Two helices on a KTSC domain: questions and answers on what improves a designed binder

The target is a bacterial KTSC domain-containing protein, and the binder is a designed protein of 70 residues. Every structure and every outcome below comes from a prediction model; nothing has been measured in an assay, so whether any of these designs really binds is unknown.

Target sequence: MNIKDIVKDNKVRFVFYRQQHMYYEICCADGQKYTFPVPLEDVMDASLFAEEKAITYMRYIRKALDASTFVVSGCC

Starting binder sequence: QKKKKILIKMLKKELKKNAKALKKAIKIKKEAEEEEDEEKEEEAERLIQEIAHIMSNIFIMILKIFLEDD

Predicted complex (target, then binder):
């Protein structure tokens, strides 16, 4: 799955903020949704130094995608 | 392109402005909790969520612009 396309196609959306974390949601084509936190500090760092920190945001999306392999068939 | 760099600069400025507002809203919520003022606390929480949503939209716009060059 191409992480750049996930961002470009608006498959990642904001859900809420809590305790210095932004919570995002990835909506998969099969209708499954995965929520993952990103520290506010990392959101700020990625935005301010996007050329150097875009990899940081991609890492959080990658972690959420890897975690989704554990939420299979038995969770709905 | 020069237009993309100008847009990113404007978005970063707005992000920093909203980050300051978020810190203020968090302080207001903390004070409302200490005063046990539930109405003020709920209003501050709503404001926190609104500002965070704006910041997230700005963040995603910046990432999209950065990724377009690839």
């Amino acid at each position: 799955m191409n992480i750049k396309d996930i961002v470009k196609d608006n498959k990642v959306r904001f859900v809420f903020y809590r305790q210095q974390h932004m919570y995002y949601e990835i909506c998969c084509a099969d209708g499954q949704k995965y929520t993952f936190p990103v520290p506010l500090e990392d959101v700020m760092d990625a935005s301010l130094f996007a050329e150097e920190k875009a990899i940081t945001y991609m890492r959080y999306i990658r972690k959420a995608l890897d975690a989704s392999t554990f939420v299979v068939s038995g969770c709905c | 392109q020069k237009k993309k760099k100008i847009l990113i600069k404007m978005l970063k400025k707005e992000l920093k402005k909203n980050a300051k507002a978020l810190k203020k809203a968090i302080k207001i919520k903390k004070e409302a909790e200490e005063e046990e003022d539930e109405e003020k606390e709920e209003e501050a929480e709503r404001l926190i969520q609104e500002i965070a949503h704006i910041m997230s939209n700005i963040f995603i716009m910046i990432l999209k612009i950065f990724l377009e060059d690839d």

In the starting model, the binder lays two helices against the target. From helix 1, Leu15 and Ala19 pack on the target's Met44, while Leu22 and Ile26 pack on its Tyr17. From helix 2, Ile48, Gln49 and Ala52 also meet Tyr17, and Ala52 reaches Phe14 and Met22, all on target strands. Ser56 hydrogen-bonds to the target's Tyr24. Further along, Phe59, Leu63, Phe66 and Leu67 lie mostly against target helices, around Val43, Ala50, Ala54, Tyr57 and Met58. Lys64 hydrogen-bonds to Asn10, and Asp70 forms a salt bridge with Lys4.

Each candidate below is built on the best design so far, which at first is the starting design.

1. Q: Is the Ile48→Leu/Gln49→Trp variant a stronger binder?
A: No, it is predicted to be a much weaker binder, so neither substitution is kept. In the best design so far, Ile48 packs on the target's Tyr17, and Gln49 both packs there and hydrogen-bonds to that residue's backbone. Trp cannot replace Gln's side-chain amide in kind, which may matter. The model is unsure where the new side chains go, so their contacts cannot settle it.

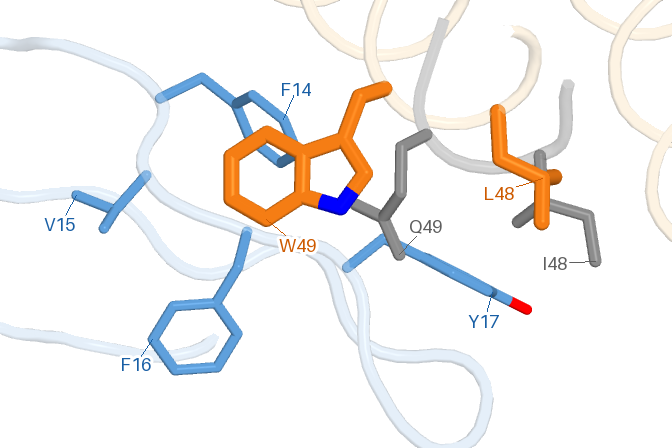
Close-up of Ile48→Leu and Gln49→Trp, with the old side chains in gray, the new ones in orange and target residues Phe14, Val15, Phe16 and Tyr17 in blue. Throughout, dashed lines are the polar contacts of just the one model drawn; the description keeps to bonds found in a majority of the models.

2. Q: True or false: the Leu22→Trp/Ile26→Thr/Ile48→Ala variant binds the target less tightly than the best design so far does.
A: True; it is predicted to bind far less tightly, and the best design so far stands. All three original side chains pack on the target's Tyr17. Thr is more polar than Ile and Ala is smaller, so a likely cause is lost greasy contact around that ring. The new side chains have no reliable placement, and the three effects cannot be separated.

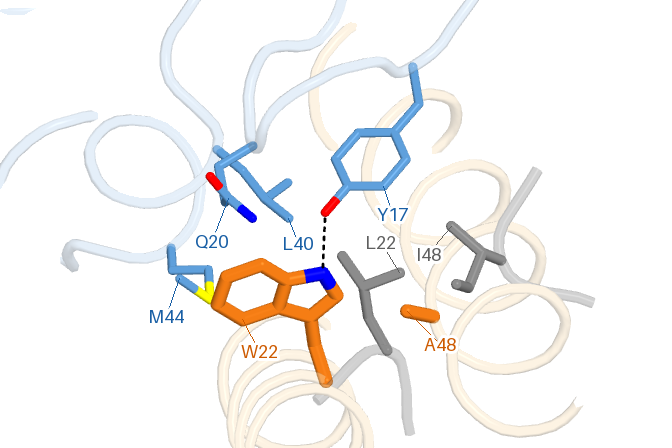
Close-up of Leu22→Trp and Ile48→Ala near target residues Tyr17, Gln20, Leu40 and Met44.

3. Q: If you have time, could you check for me whether Phe59→Leu/Lys64→Arg/Phe66→His gives the target a stronger partner than the best design so far?
A: No, the prediction is an equivalent partner, and the substitutions are not carried forward. Leu59 keeps the target's Val43 and Tyr57 but loses Tyr24 and Ala46. Arg64 keeps the hydrogen bond to Asn10 and adds one to the backbone of Lys8, while giving up Val7. His66 holds Ala50 but not Glu51 or Ala54. The gains and losses may roughly cancel.

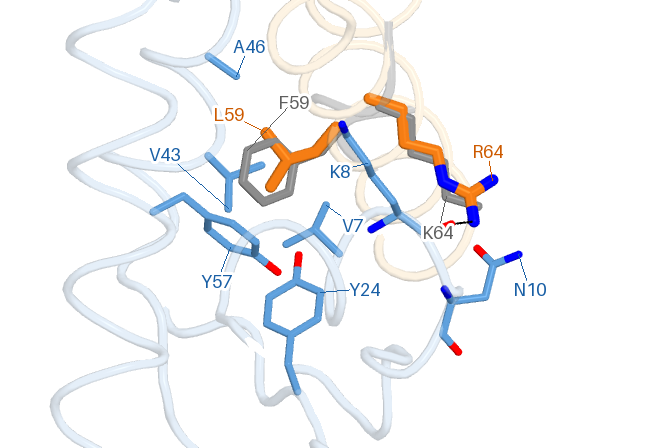
Close-up of Phe59→Leu and Lys64→Arg near target residues Val7, Lys8, Asn10, Tyr24, Val43, Ala46 and Tyr57.

4. Q: Is Ile26→Leu/Ala52→Asn/Ile62→Phe an upgrade over the best design so far for binding?
A: No, it is predicted to be a severe downgrade, and it is set aside. Ala52 packs among the target's Phe14, Tyr17 and Met22, Ile26 packs on Tyr17, and Ile62 on Ser47. Asn is larger and more polar than Ala, a poor match for such a greasy spot, which is one plausible cause. The model offers no trustworthy position for any of the replacements.

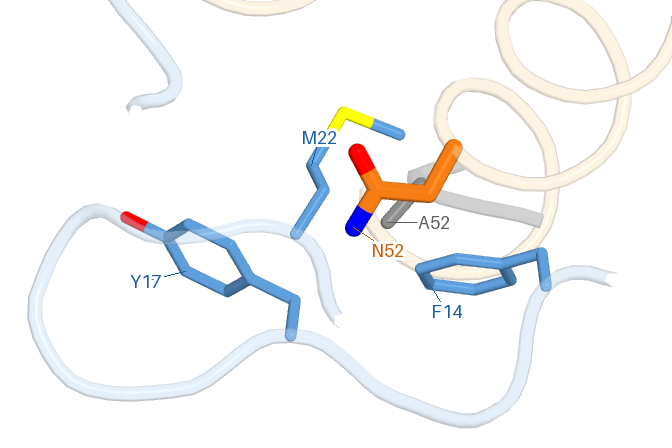
Close-up of Ala52→Asn near target residues Phe14, Tyr17 and Met22.

5. Q: With respect to the target, would you kindly let me know whether the Gln49→Trp/Ile62→Thr variant is predicted to be an improvement on the best design so far?
A: No, a step backward is predicted, and both substitutions are dropped. Gln49 again stands to lose its hydrogen bond to the backbone of the target's Tyr17, and Ile62 its packing on Ser47. Losing the amide of Gln is a reasonable suspect, but the new side chains are poorly placed in the model and the blame cannot be divided.

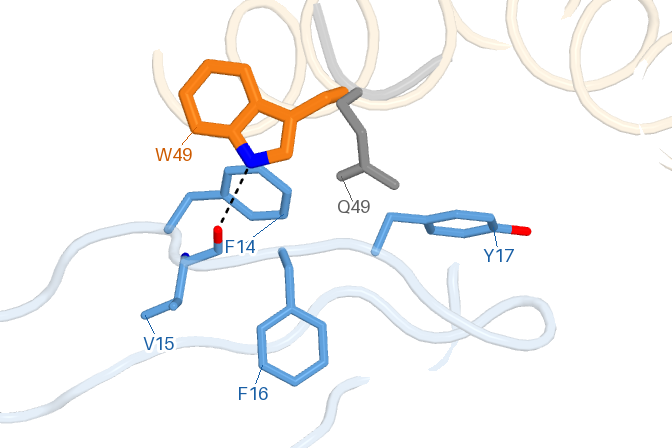
Close-up of Gln49→Trp near target residues Phe14, Val15, Phe16 and Tyr17.

6. Q: Is the Phe59→Tyr/Leu63→Lys variant a stronger binder?
A: No, it is predicted to be a weaker binder, so the best design so far is unchanged. Tyr59 keeps the target's Val43, Ala46 and Tyr57 but loses Tyr24. Lys63 still packs on Ala54 and Tyr57, as Leu63 does. A charged group in place of a greasy one there may carry a cost that the contacts do not show.

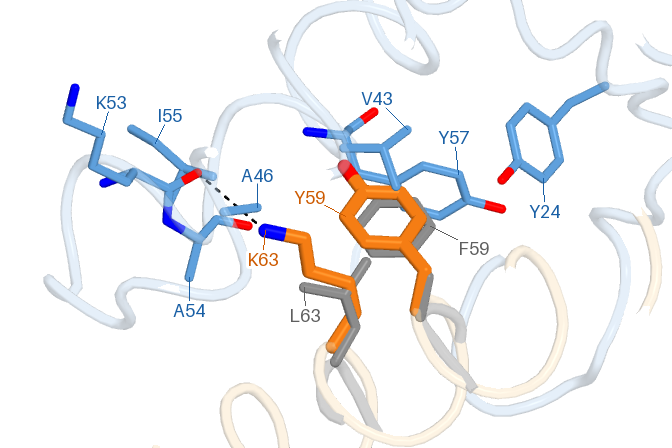
Close-up of Phe59→Tyr and Leu63→Lys near target residues Tyr24, Val43, Ala46, Lys53, Ala54, Ile55 and Tyr57.

7. Q: True or false: the Ala19→Tyr/His53→Arg/Phe59→Leu variant binds the target less tightly than the best design so far does.
A: False; it is predicted to bind more tightly, and all three substitutions are carried forward. Tyr19 keeps the target's Met44 and adds Leu40, where the small Ala19 did not reach. Arg53 stays on Phe14. Leu59 trades Tyr24 for Ser47 while holding Val43, Ala46 and Tyr57. The larger side chain at 19 probably helps, though the three arrive together.

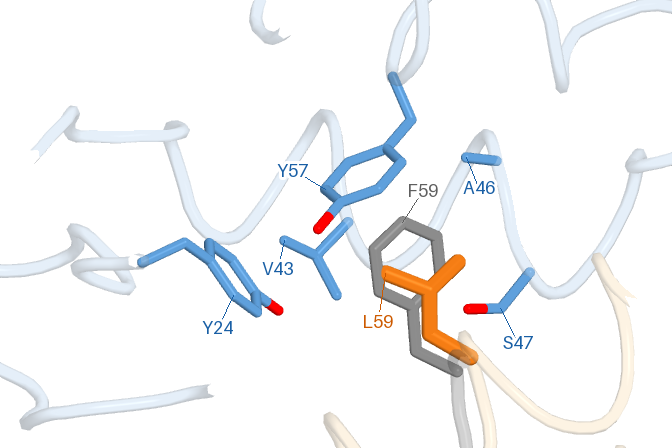
Close-up of Phe59→Leu near target residues Tyr24, Val43, Ala46, Ser47 and Tyr57.

8. Q: If you have time, could you check for me whether Tyr19→Phe/Leu22→Ile/Ala52→Gly gives the target a stronger partner than the best design so far?
A: No, a far weaker one is predicted, and none of the three is kept. Phe19 still packs on the target's Leu40 and Met44, and Ile22 on Leu40. Gly52, however, only grazes Phe14 and Met22 and loses Tyr17, and Gln49 loses its hydrogen bond to the backbone of Tyr17. The missing methyl group at 52 is a likely contributor.

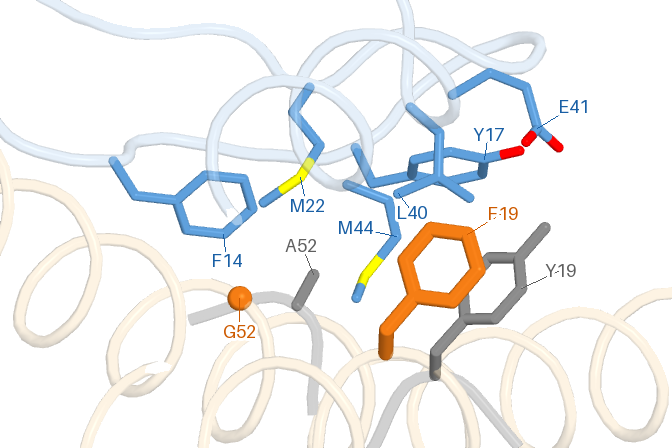
Close-up of Tyr19→Phe and Ala52→Gly near target residues Phe14, Tyr17, Met22, Leu40, Glu41 and Met44.

9. Q: Is Ala52→Leu/Arg53→His/Ser56→Asn an upgrade over the best design so far for binding?
A: No, the prediction is a steep downgrade, and the best design so far remains. Ala52 packs on the target's Phe14, Tyr17 and Met22, Arg53 on Phe14, and Ser56 on Phe14 and Tyr24, with a hydrogen bond to Tyr24. Leu and Asn are both bulkier than what they replace, so crowding is possible. With no dependable pose for the new side chains, that stays a guess.

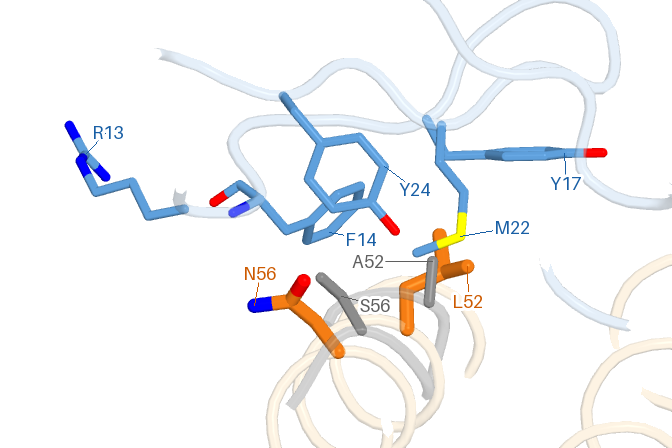
Close-up of Ala52→Leu and Ser56→Asn near target residues Arg13, Phe14, Tyr17, Met22 and Tyr24.

10. Q: With respect to the target, would you kindly let me know whether the Ser56→Arg/Phe66→Tyr variant is predicted to be an improvement on the best design so far?
A: No, a large step backward is predicted, and neither substitution survives. Ser56 packs on the target's Phe14 and Tyr24 and hydrogen-bonds to Tyr24; Phe66 packs on Ala50 and Glu51. Arg is much longer than Ser and carries a charge, which may not suit a place beside two aromatic rings. Neither new side chain is confidently placed.

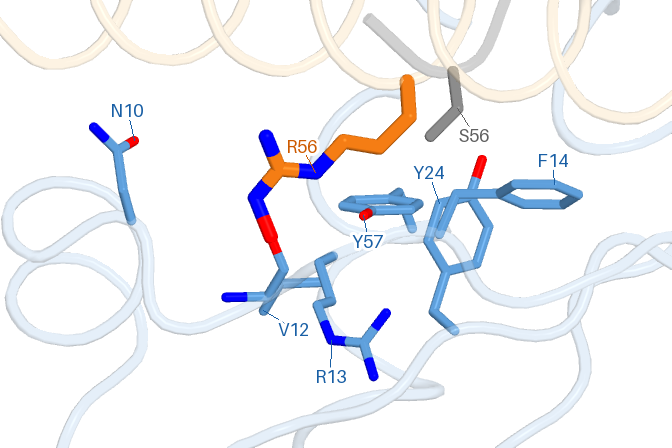
Close-up of Ser56→Arg near target residues Asn10, Val12, Arg13, Phe14, Tyr24 and Tyr57.

11. Q: Is the Arg53→Tyr/Leu63→Met/Leu67→Met variant a stronger binder?
A: No, it is predicted to be a weaker binder, and it is not adopted. Tyr53 stays on the target's Phe14, and Met63 keeps Ala54 and Tyr57 while adding Met58. Met67 keeps only Met58: packing on Lys4, Val7 and Lys8 goes, as does the hydrogen bond from residue 67's own backbone to Lys8. Those losses at 67 probably outweigh the gain at 63.

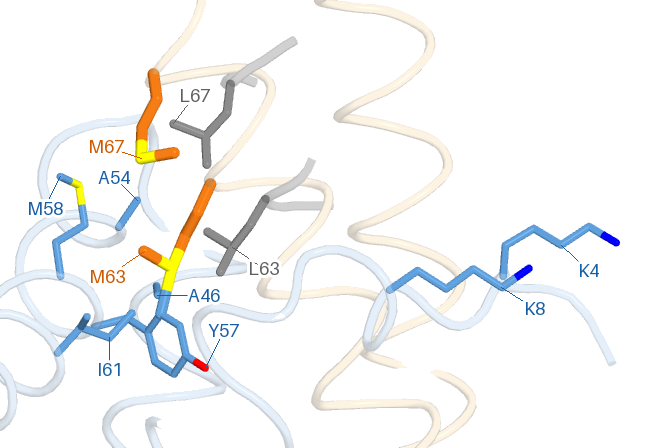
Close-up of Leu63→Met and Leu67→Met near target residues Lys4, Lys8, Ala46, Ala54, Tyr57, Met58 and Ile61.

12. Q: True or false: the Ile8→Leu/Phe66→Val/Asp70→Gln variant binds the target less tightly than the best design so far does.
A: False; tighter binding is predicted, and all three substitutions join the best design so far. Gln70 hydrogen-bonds to the target's Lys4, which Asp70 had stopped contacting steadily. Val66 keeps Ala50 but gives up Glu51, and Leu8 just brushes Glu51. The binder's Lys12 gains a salt bridge with Glu51. The new polar contacts may explain the gain, but no single substitution can claim it.

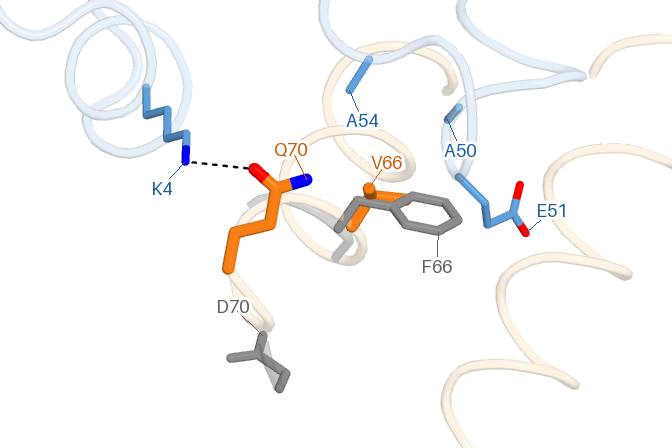
Close-up of Phe66→Val and Asp70→Gln near target residues Lys4, Ala50, Glu51 and Ala54.

13. Q: If you have time, could you check for me whether Leu63→Ala/Val66→Ala gives the target a stronger partner than the best design so far?
A: No, a far weaker one is predicted, and both are rejected. Ala63 still packs on the target's Ala54 and Tyr57, but Ala66 swaps firm packing on Ala50 for faint touches on Glu51 and Ala54. On helix 1, Lys12, Leu15 and Lys16 all lose their contacts with Leu48. Two smaller side chains probably leave less greasy surface buried.

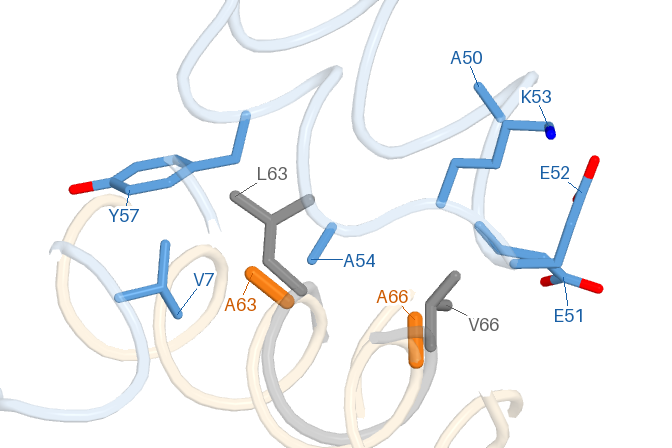
Close-up of Leu63→Ala and Val66→Ala near target residues Val7, Ala50, Glu51, Glu52, Lys53, Ala54 and Tyr57.

14. Q: Is Ile60→Gln/Ile62→Glu an upgrade over the best design so far for binding?
A: Yes, it is predicted to be an upgrade, and both substitutions are carried forward. Ile60 barely met the target's Asn10 and Tyr57; Gln60 hydrogen-bonds to Tyr57. Glu62 gives up Ser47 and forms a salt bridge with Lys53, a natural pairing of opposite charges. The price is on helix 1, where Lys12 loses Leu48 and its salt bridge with Glu51. The pair's effects are not separated.

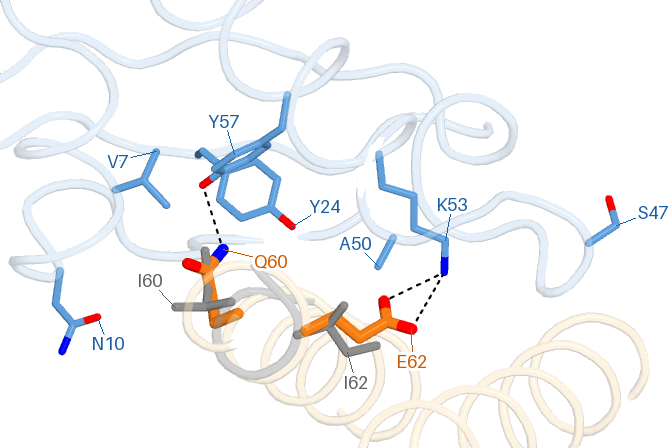
Close-up of Ile60→Gln and Ile62→Glu near target residues Val7, Asn10, Tyr24, Ser47, Ala50, Lys53 and Tyr57.

15. Q: With respect to the target, would you kindly let me know whether the Lys12→Leu/Met55→Val variant is predicted to be an improvement on the best design so far?
A: No, a step backward is predicted, so Lys12 and Met55 stay. Leu12 moves from the target's Ala46 to Leu48, and Val55 from Met44 to Met22. Nearby, Lys16 loses Ala46, and Leu59 loses Met44 and Tyr57. The shorter Val may be part of the reason, but the contacts do not say which substitution does the harm.

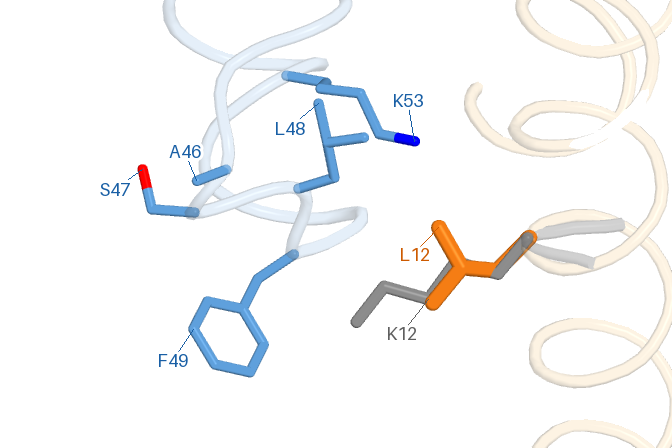
Close-up of Lys12→Leu near target residues Ala46, Ser47, Leu48, Phe49 and Lys53.

16. Q: Is the Lys12→Thr/Glu50→Arg/Glu68→Asp variant a stronger binder?
A: No, it is predicted to be a weaker binder, and the best design so far holds. Lys12 packs on the target's Ala46, whereas the shorter Thr12 only skims Lys53. Residue 50 has no steady target contact before or after, and Asp68 merely brushes Lys8. Lost reach at 12 is the likeliest reason, though a share from the others cannot be excluded.

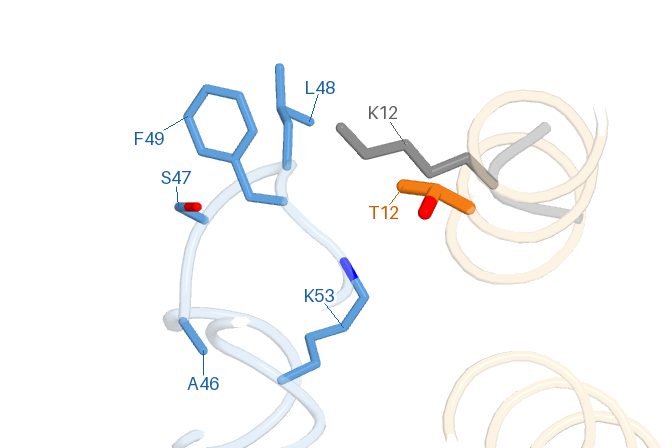
Close-up of Lys12→Thr near target residues Ala46, Ser47, Leu48, Phe49 and Lys53.

17. Q: True or false: the Leu63→Asp/Val66→Tyr/Glu68→Asp variant binds the target less tightly than the best design so far does.
A: True; it is predicted to bind far less tightly, and nothing is kept. Leu63 packs on the target's Val7, Ala54 and Tyr57. Asp63 holds only Val7, though it gains a salt bridge with Lys53. Tyr66 hardly meets Ala50 and Glu51, where Val66 packs well. Putting a charge in a largely greasy spot probably costs more than the salt bridge returns.

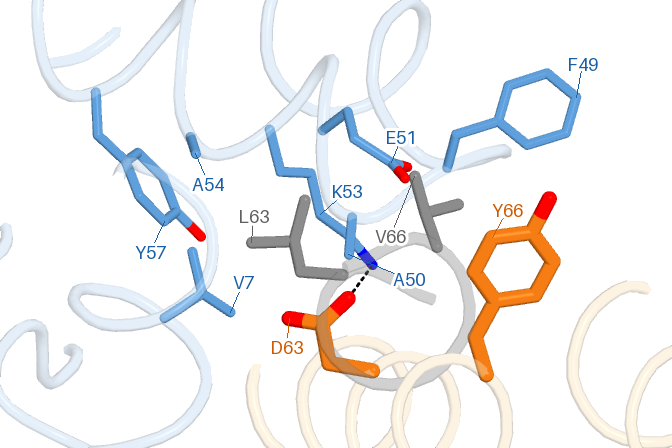
Close-up of Leu63→Asp and Val66→Tyr near target residues Val7, Phe49, Ala50, Glu51, Lys53, Ala54 and Tyr57.

18. Q: If you have time, could you check for me whether Gln49→Trp/Leu59→Met/Gln70→Glu gives the target a stronger partner than the best design so far?
A: No, a weaker one is predicted, and the three are discarded. Trp49 leaves the target's Tyr17 for Phe14 and Phe16, and hydrogen-bonds to the backbone of Val15 instead. Met59 gains Tyr24 but loses Lys53. Glu70 has no steady contact, so the hydrogen bond from Gln70 to Lys4 is gone. That loss, together with the shift at 49, may account for the result.

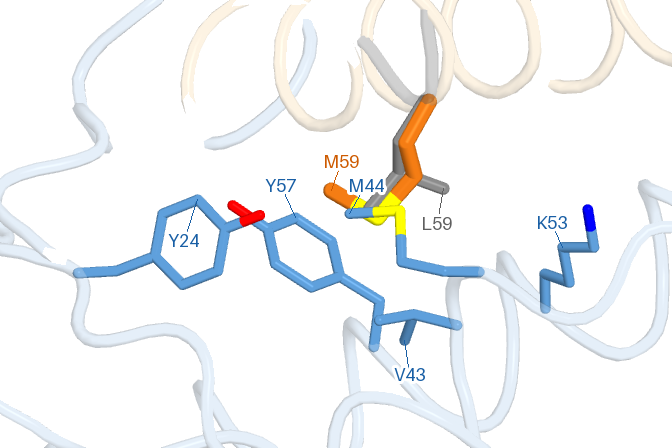
Close-up of Leu59→Met near target residues Tyr24, Val43, Met44, Lys53 and Tyr57.

The overall best is therefore the design reached with Ile60→Gln/Ile62→Glu, which also carries Ile8→Leu, Ala19→Tyr, His53→Arg, Phe59→Leu, Phe66→Val and Asp70→Gln. It is predicted to bind far more strongly than the starting design.

Final binder sequence: QKKKKILLKMLKKELKKNYKALKKAIKIKKEAEEEEDEEKEEEAERLIQEIARIMSNILQMELKIVLEDQ

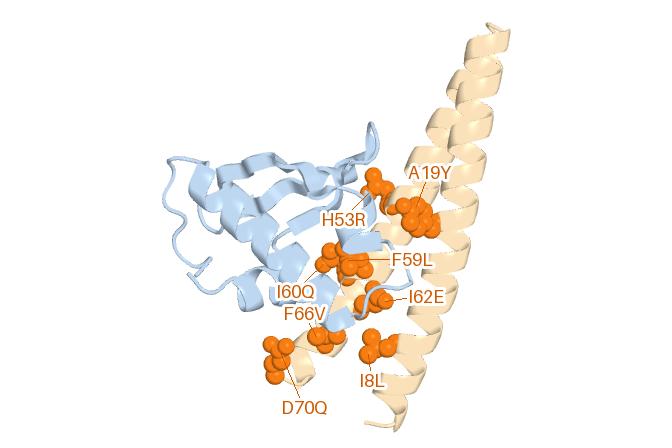
The whole final complex, with the target in pale blue, the binder in pale orange and the side chains that differ from the start as orange spheres.

What does this target want from a binder? The predictions favor a snug, mostly greasy helix 2 edged with well-matched polar groups. Around the target's Phe14, Tyr17 and Met22, they favor keeping Ala52: Asn, Gly and Leu all appear in much weaker candidates. Beside it, Gln49 suits the backbone of Tyr17, and every candidate with Trp there is weaker. Ser56 suits Tyr24, while Asn and Arg fare badly. Ile26 and Ile48, both on Tyr17, are also best left alone on present evidence.

Toward the target's Ala50, Ala54 and Tyr57, the predictions favor Leu at 63 and a mid-sized greasy residue such as Val at 66; Ala and Tyr at 66 both come with large losses. Leu works at 59, and Leu67 is worth keeping. On helix 1, Tyr19 reaches Leu40 and Met44, and Lys12 does better than Leu or Thr.

At the edges, the favored polar partners are Glu62 for Lys53, Gln60 for Tyr57 and Gln70 for Lys4. What to avoid is charge at 63, bulk or polarity at 52, and Trp at 49. Nearly all of these substitutions were tried in company, so each lesson about a single position remains provisional.